# A helical minibinder against DivIVA

The binder covered a largely helical surface of DivIVA, a cell division protein from Alicyclobacillaceae. Aromatic and aliphatic side chains ran along this surface, with acidic residues and glutamines around them and a short loop at one end. The 85-residue binder laid two helices across it.

Target sequence: MTKRYYSVREANERLPALREQIKELKQAREEITIRRLSIERKKREIKSVTPDQFFLEEAEIEFMLIAARQQIDHLEAQSIFIKDIDAGLIDFLTKIGDREGYLCWRNGEPSVRFWHGIEEGFSGRKPLFDQEI

Starting binder: RRRRGGRGSRRGRRRRYRAARRELRAARANYLRAMRAYLNEVRKLQKKGASDKELKKKRKEIQKKLKKLAKEVQKAYKKVKKAAQ

The complexes were modelled, so every structure and binding outcome here is a prediction rather than a measurement. At each step, a script made one or more swaps in the parent, the best design so far, and the variant was compared with that parent.

## 1. p.Leu66Phe

The p.Leu66Phe variant's predicted affinity for the target decreased. In the binder's second helix, Leu66 had rested against target Phe63. The new ring did too, but binder Ile62 lost its hold on Phe63, suggesting that the extra bulk crowded a neighbour. A new salt bridge from binder Arg59 to target Glu24 did not compensate.

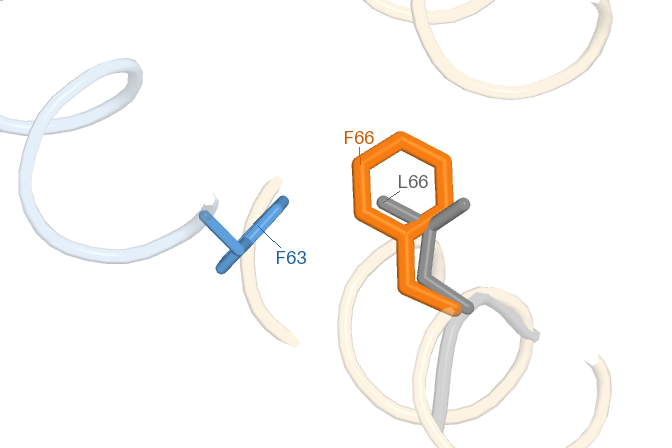
The p.Leu66Phe swap beside target Phe63, with the old side chain gray, the new one orange and target residues blue. Only one of the repeated predictions is pictured each time, with dashes for its possible hydrogen bonds; the text counts only contacts that most of the models share.

## 2. p.Leu66Asp

As a result of p.Leu66Asp, much of the predicted affinity was lost. The model could no longer place the binder reliably. Replacing leucine with a carboxylate beside the ring of target Phe63 probably exchanged a hydrophobic contact for the cost of burying a charge.

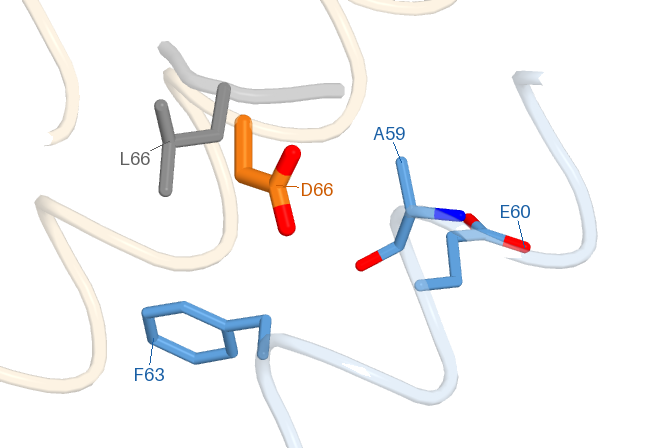
The p.Leu66Asp variant laid onto the parent's pose, near target Ala59, Glu60 and Phe63.

## 3. p.Arg28Glu/p.Lys67Tyr/p.Ala70Ser

Together, p.Arg28Glu/p.Lys67Tyr/p.Ala70Ser strongly disfavored binding in the model, leaving no dependable complex. Binder Arg28 and Lys67 had formed salt bridges with target Asp52 and Glu60, respectively, while Ala70 sat against target Phe55 and Leu56. Charge repulsion, lost ion pairs or a hydroxyl in a greasy spot could each have contributed.

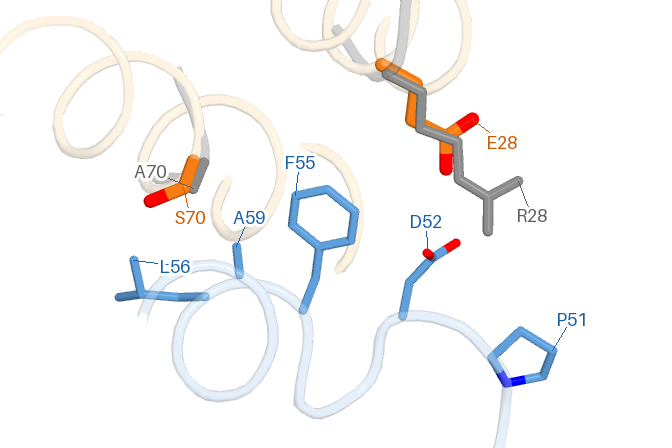
The p.Arg28Glu and p.Ala70Ser swaps laid onto the parent's pose, near target Asp52, Phe55 and Leu56.

## 4. p.Arg28Trp

Predicted affinity was maintained with p.Arg28Trp, and the parent was kept. This first-helix position traded its salt bridge with target Asp52 for packing on Phe55. Binder Tyr31 came away from target Phe55 and Ala59, while binder Gln74 gained a hydrogen bond to the target's Asp52 backbone and Arg59 paired with target Glu24. Gains and losses apparently balanced.

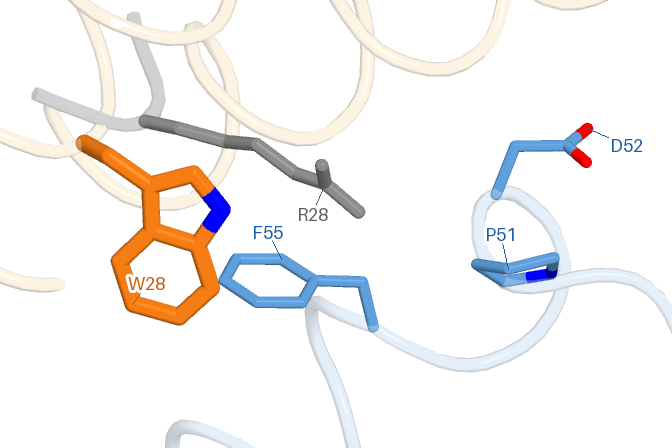
The p.Arg28Trp swap with target Pro51, Asp52 and Phe55.

## 5. p.Arg28Leu

With p.Arg28Leu, predicted affinity fell sharply, and the binder found no convincing placement. Leucine could not pair with target Asp52, but neither could the tolerated tryptophan. Perhaps the smaller side chain also lacked the reach to make up for that loss on target Phe55.

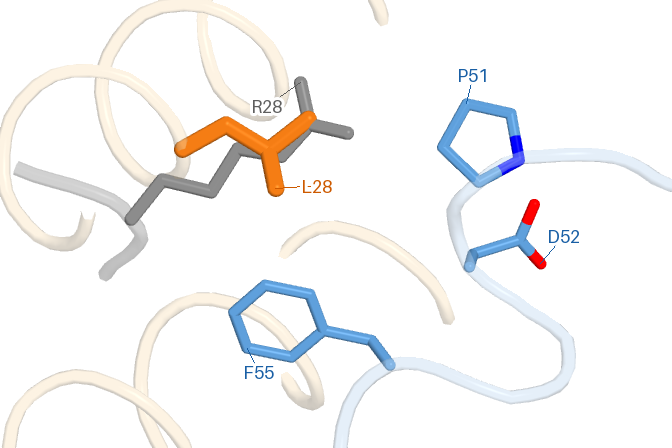
The p.Arg28Leu swap with target Pro51, Asp52 and Phe55.

## 6. p.Arg28Met/p.Val42Leu/p.Arg59Gln

The combination p.Arg28Met/p.Val42Leu/p.Arg59Gln heavily disfavored predicted binding, and the docking became uncertain. It removed the charge facing target Asp52, enlarged the valine against target Gln70, and shortened the arginine lying along target Ala67 and Gln71. These effects could not be separated.

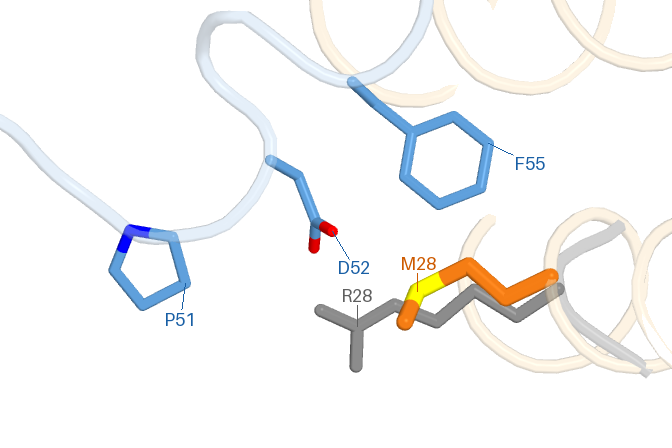
The p.Arg28Met swap laid onto the parent's pose, near target Pro51, Asp52 and Phe55.

## 7. p.Arg21Met/p.Arg25Gln/p.Tyr38Gly

The p.Arg21Met/p.Arg25Gln/p.Tyr38Gly variant's predicted affinity increased, and it became the parent. Neither first-helix arginine had engaged the target consistently; Met21 only grazed target Pro51, and Gln25 stayed free. Glycine gave up Tyr38's packing on target Phe63 and Gln70, along with its hydrogen bond to Gln70. The contacts did not explain the gain, and no single swap could be credited.

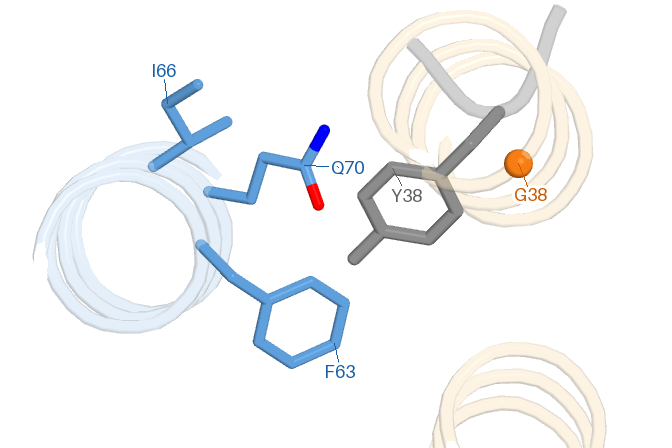
The p.Tyr38Gly swap with target Phe63, Ile66 and Gln70.

## 8. p.Arg28Lys

As a result of p.Arg28Lys, predicted affinity was gained, and the swap was carried forward. In the current parent, Arg28 had hydrogen-bonded to the backbone of target Asp52 and leaned on Phe55. Lysine packed against both and formed a salt bridge with Asp52, which also gained a hydrogen bond from binder Gln25. Its slim chain and terminal charge seemed to suit an acid lying next to an aromatic ring.

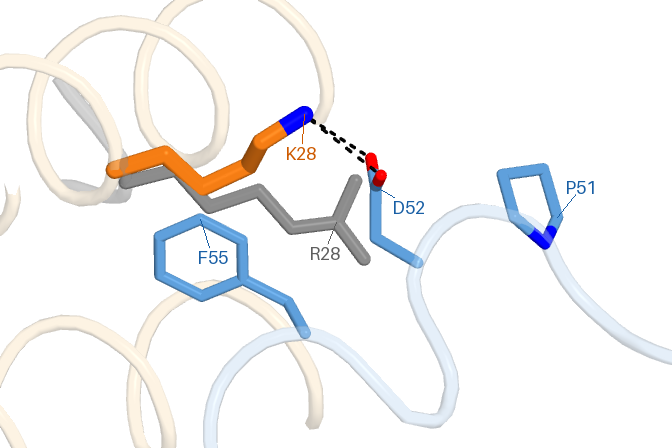
The p.Arg28Lys swap with target Pro51, Asp52 and Phe55.

## 9. p.Arg36Tyr

In the binder's first helix, p.Arg36Tyr favored predicted binding and was retained. Arg36 had formed a salt bridge with target Glu62. Tyrosine hydrogen-bonded to that glutamate and packed against both it and target Ile66. The ring probably helped by covering nonpolar surface while the acid still had a polar partner.

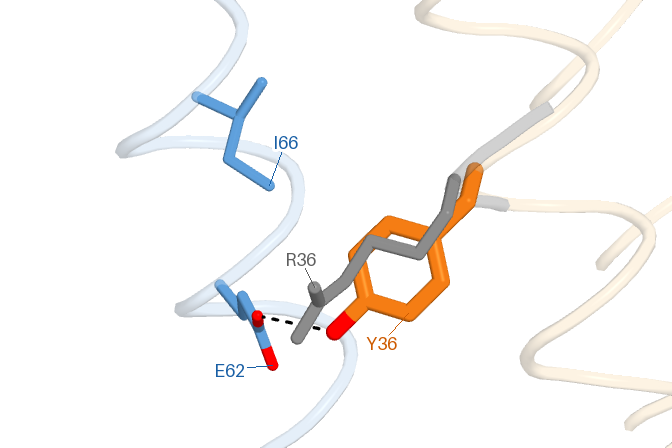
The p.Arg36Tyr swap with target Glu62 and Ile66.

## 10. p.Tyr77Pro

The p.Tyr77Pro variant's predicted affinity was essentially unchanged, so the parent stayed. Tyr77, late in the second helix, had hydrogen-bonded to target Thr50 and packed on Gln53. Proline did neither, and binder Leu24 and Gln25 let go of target Asp52. A helix-disrupting residue may have been tolerable this near the chain's end.

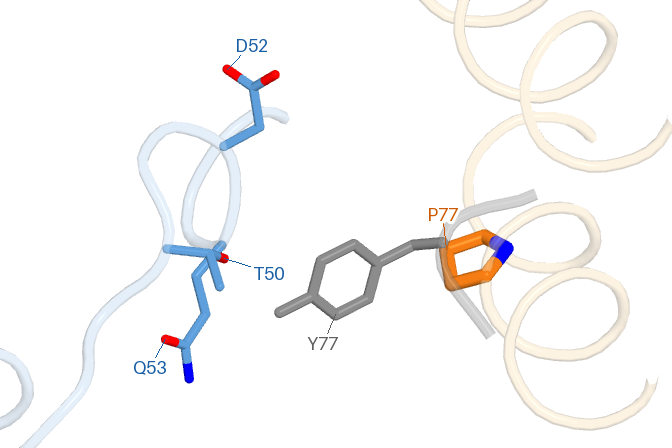
The p.Tyr77Pro swap with target Thr50, Asp52 and Gln53.

## 11. p.Tyr77Met

With p.Tyr77Met, predicted affinity was neither gained nor lost, and tyrosine was kept. Methionine preserved the packing on target Gln53 without the hydrogen bond to Thr50. Taken with the proline result, this suggested that the position contributed little.

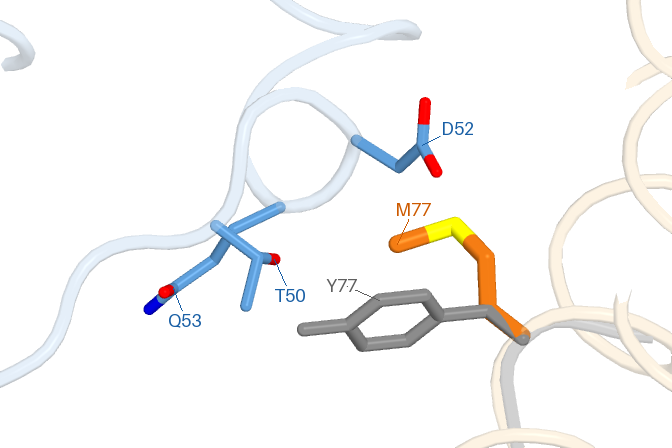
The p.Tyr77Met swap with target Thr50, Asp52 and Gln53.

## 12. p.Tyr31Leu/p.Leu39Tyr/p.Asn40Ser

Within the first helix, p.Tyr31Leu/p.Leu39Tyr/p.Asn40Ser strongly disfavored modelled binding. Tyr31 had spanned target Phe55, Leu56 and Ala59, whereas leucine reached only Phe55. Tyrosine at 39 kept target Ile66 and the backbone hydrogen bond to Gln70, and packed on Gln70, but lost Phe63 and Ala67. Ser40 gave up a glancing contact with Gln70. Poorer hydrophobic fit was a plausible cause, though the swaps were not tested separately.

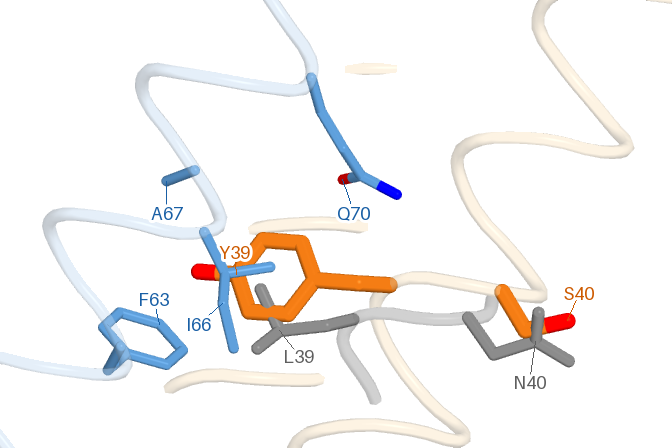
The p.Leu39Tyr and p.Asn40Ser swaps with target Phe63, Ile66, Ala67 and Gln70.

## 13. p.Tyr36Arg/p.Leu39Gly/p.Tyr77Lys

Predicted affinity decreased greatly for p.Tyr36Arg/p.Leu39Gly/p.Tyr77Lys. The restored Arg36 made no lasting contact, leaving target Glu62 and Ile66 without the tyrosine. Gly39 kept its backbone hydrogen bond to target Gln70 but had no side chain to cover Phe63, Ile66 and Ala67. Lys77 replaced tyrosine's contacts with a hydrogen bond to the target's Gln53 backbone. Given the earlier tolerance at 77, the first-helix losses seemed the likelier cause.

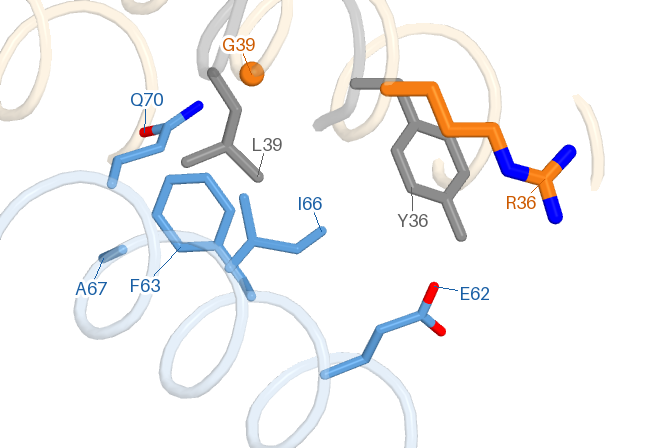
The p.Leu39Gly and p.Tyr36Arg swaps with target Glu62, Phe63, Ile66, Ala67 and Gln70.

## 14. p.Arg43Lys

After p.Arg43Lys, predicted affinity stayed about level, and the parent remained. Both side chains merely brushed target Gln70 from the first helix, so this conservative swap had little to disturb. Binder Lys56 added packing on target Glu24 without evident benefit.

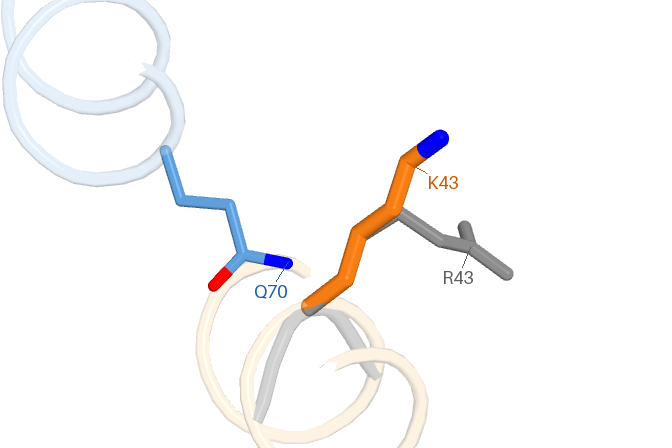
The p.Arg43Lys swap with target Gln70.

## 15. p.Asp52Thr

In the binder's second helix, p.Asp52Thr had a neutral influence on predicted binding and was not adopted. The binder's aspartate had hydrogen-bonded to target Gln21, whereas threonine only skimmed Gln21 and Glu24. Binder Gln46 also lost its hydrogen bond and packing with target Gln70. These polar contacts appeared to carry little weight.

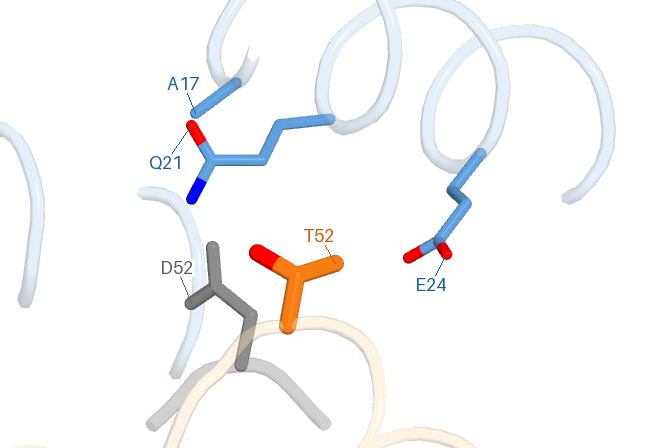
The binder's p.Asp52Thr swap with target Ala17, Gln21 and Glu24.

## 16. p.Lys28Phe

The p.Lys28Phe variant's predicted affinity dropped steeply, and the binder shifted on the target. Phenylalanine still met target Phe55 but lost lysine's packing and salt bridge with Asp52. Binder Leu24 and Gln25 also left that aspartate, and Tyr31 left Phe55. The lost anchorage probably mattered, although the contacts did not fully explain why tryptophan had been tolerated in an earlier parent.

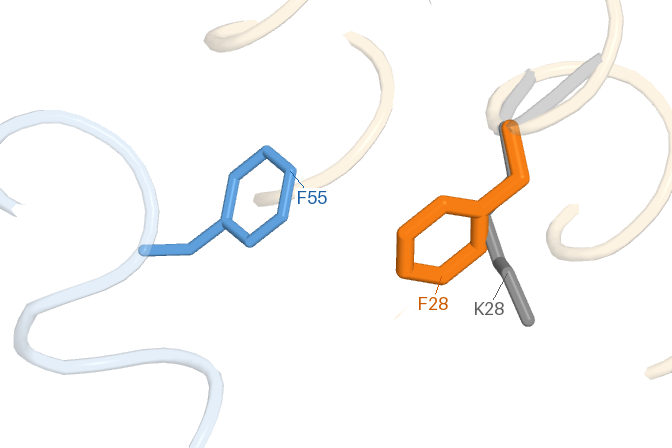
The p.Lys28Phe swap beside target Phe55, with the old binder laid onto the new pose.

## 17. p.Tyr31Ile

As a result of p.Tyr31Ile, predicted affinity was lost. Like leucine in step 12, isoleucine reached target Phe55 but not Leu56 or Ala59, and binder Leu24 and Gln25 again detached from target Asp52. Made alone, this swap suggested that tyrosine's long, flat side chain covered the patch better than a compact aliphatic one.

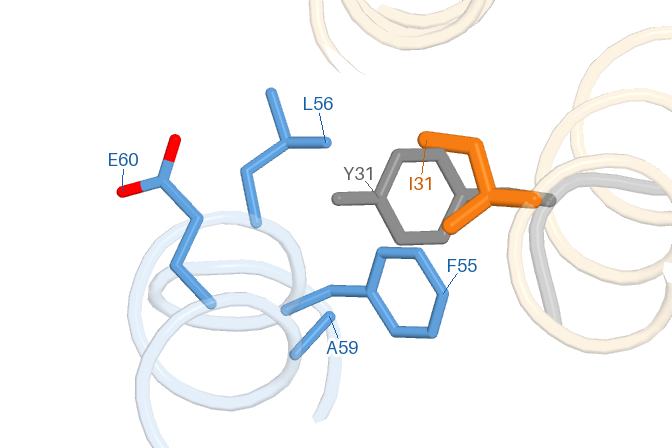
The p.Tyr31Ile swap with target Phe55, Leu56, Ala59 and Glu60.

## 18. p.Met35Thr/p.Gln46Lys/p.Lys56Arg

Combined, p.Met35Thr/p.Gln46Lys/p.Lys56Arg greatly disfavored predicted binding. Thr35 kept methionine's contact with target Phe63 but lost Glu62, as did the neighbouring binder Tyr36. Lys46 retained target His74 and the hydrogen bond to the Gln70 backbone but no longer packed on Gln70. Arg56 preserved the salt bridge with target Glu24 and added packing. Disruption around Glu62 was a reasonable suspect, but no variant isolated it.

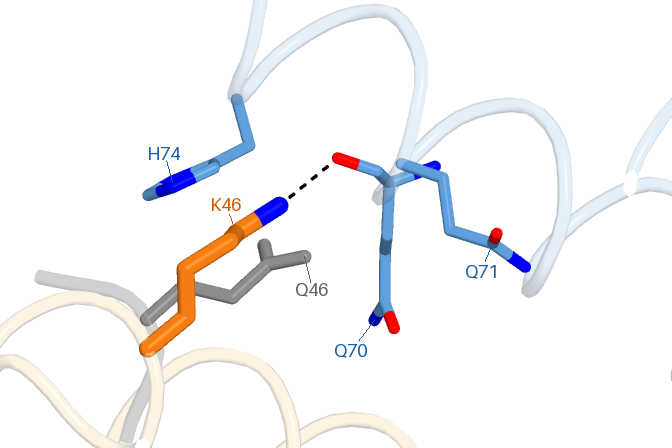
The p.Gln46Lys swap with target Gln70, Gln71 and His74.

## The resulting design

The best design came from step 9 and carried p.Arg21Met/p.Arg25Gln/p.Arg28Lys/p.Arg36Tyr/p.Tyr38Gly. It was predicted to bind far better than the starting binder, with a confidently modelled interface.

Final binder: RRRRGGRGSRRGRRRRYRAAMRELQAAKANYLRAMYAGLNEVRKLQKKGASDKELKKKRKEIQKKLKKLAKEVQKAYKKVKKAAQ

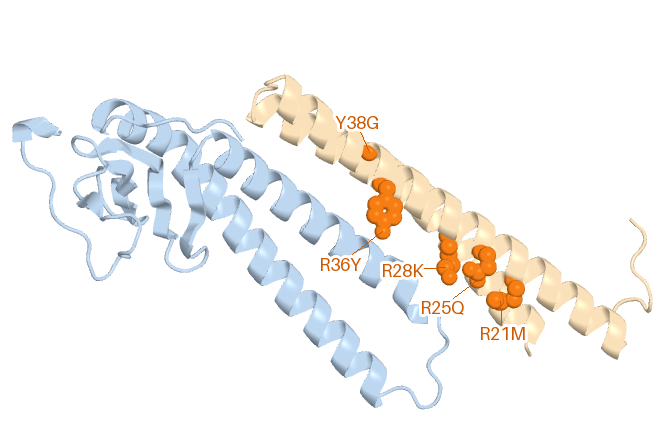
The whole final complex, with the target pale blue, the binder pale orange and side chains that differ from the start shown as orange spheres.

## What this target wanted from a binder

The predictions favored close hydrophobic cover of the target from Phe55 to Ala67, with polar partners for its nearby acids. On the binder's first helix, that meant lysine at 28 to engage target Asp52 and Phe55, tyrosine at 31 across Phe55, Leu56 and Ala59, and tyrosine at 36 against Glu62 and Ile66. On the second helix, leucine at 66 suited target Phe63. Binder Met35 and Leu39 also covered that ring and seemed worth keeping, though they were changed only in combinations.

The models argued against leucine or phenylalanine at binder position 28, a compact aliphatic residue at 31, and an acid or phenylalanine at 66. They were indifferent to the single swaps tried at binder positions 43, 52 and 77, towards the ends of the interface. Overall, they favored side chains that could pack against the target while also satisfying a neighbouring carboxylate, as Lys28 and Tyr36 did.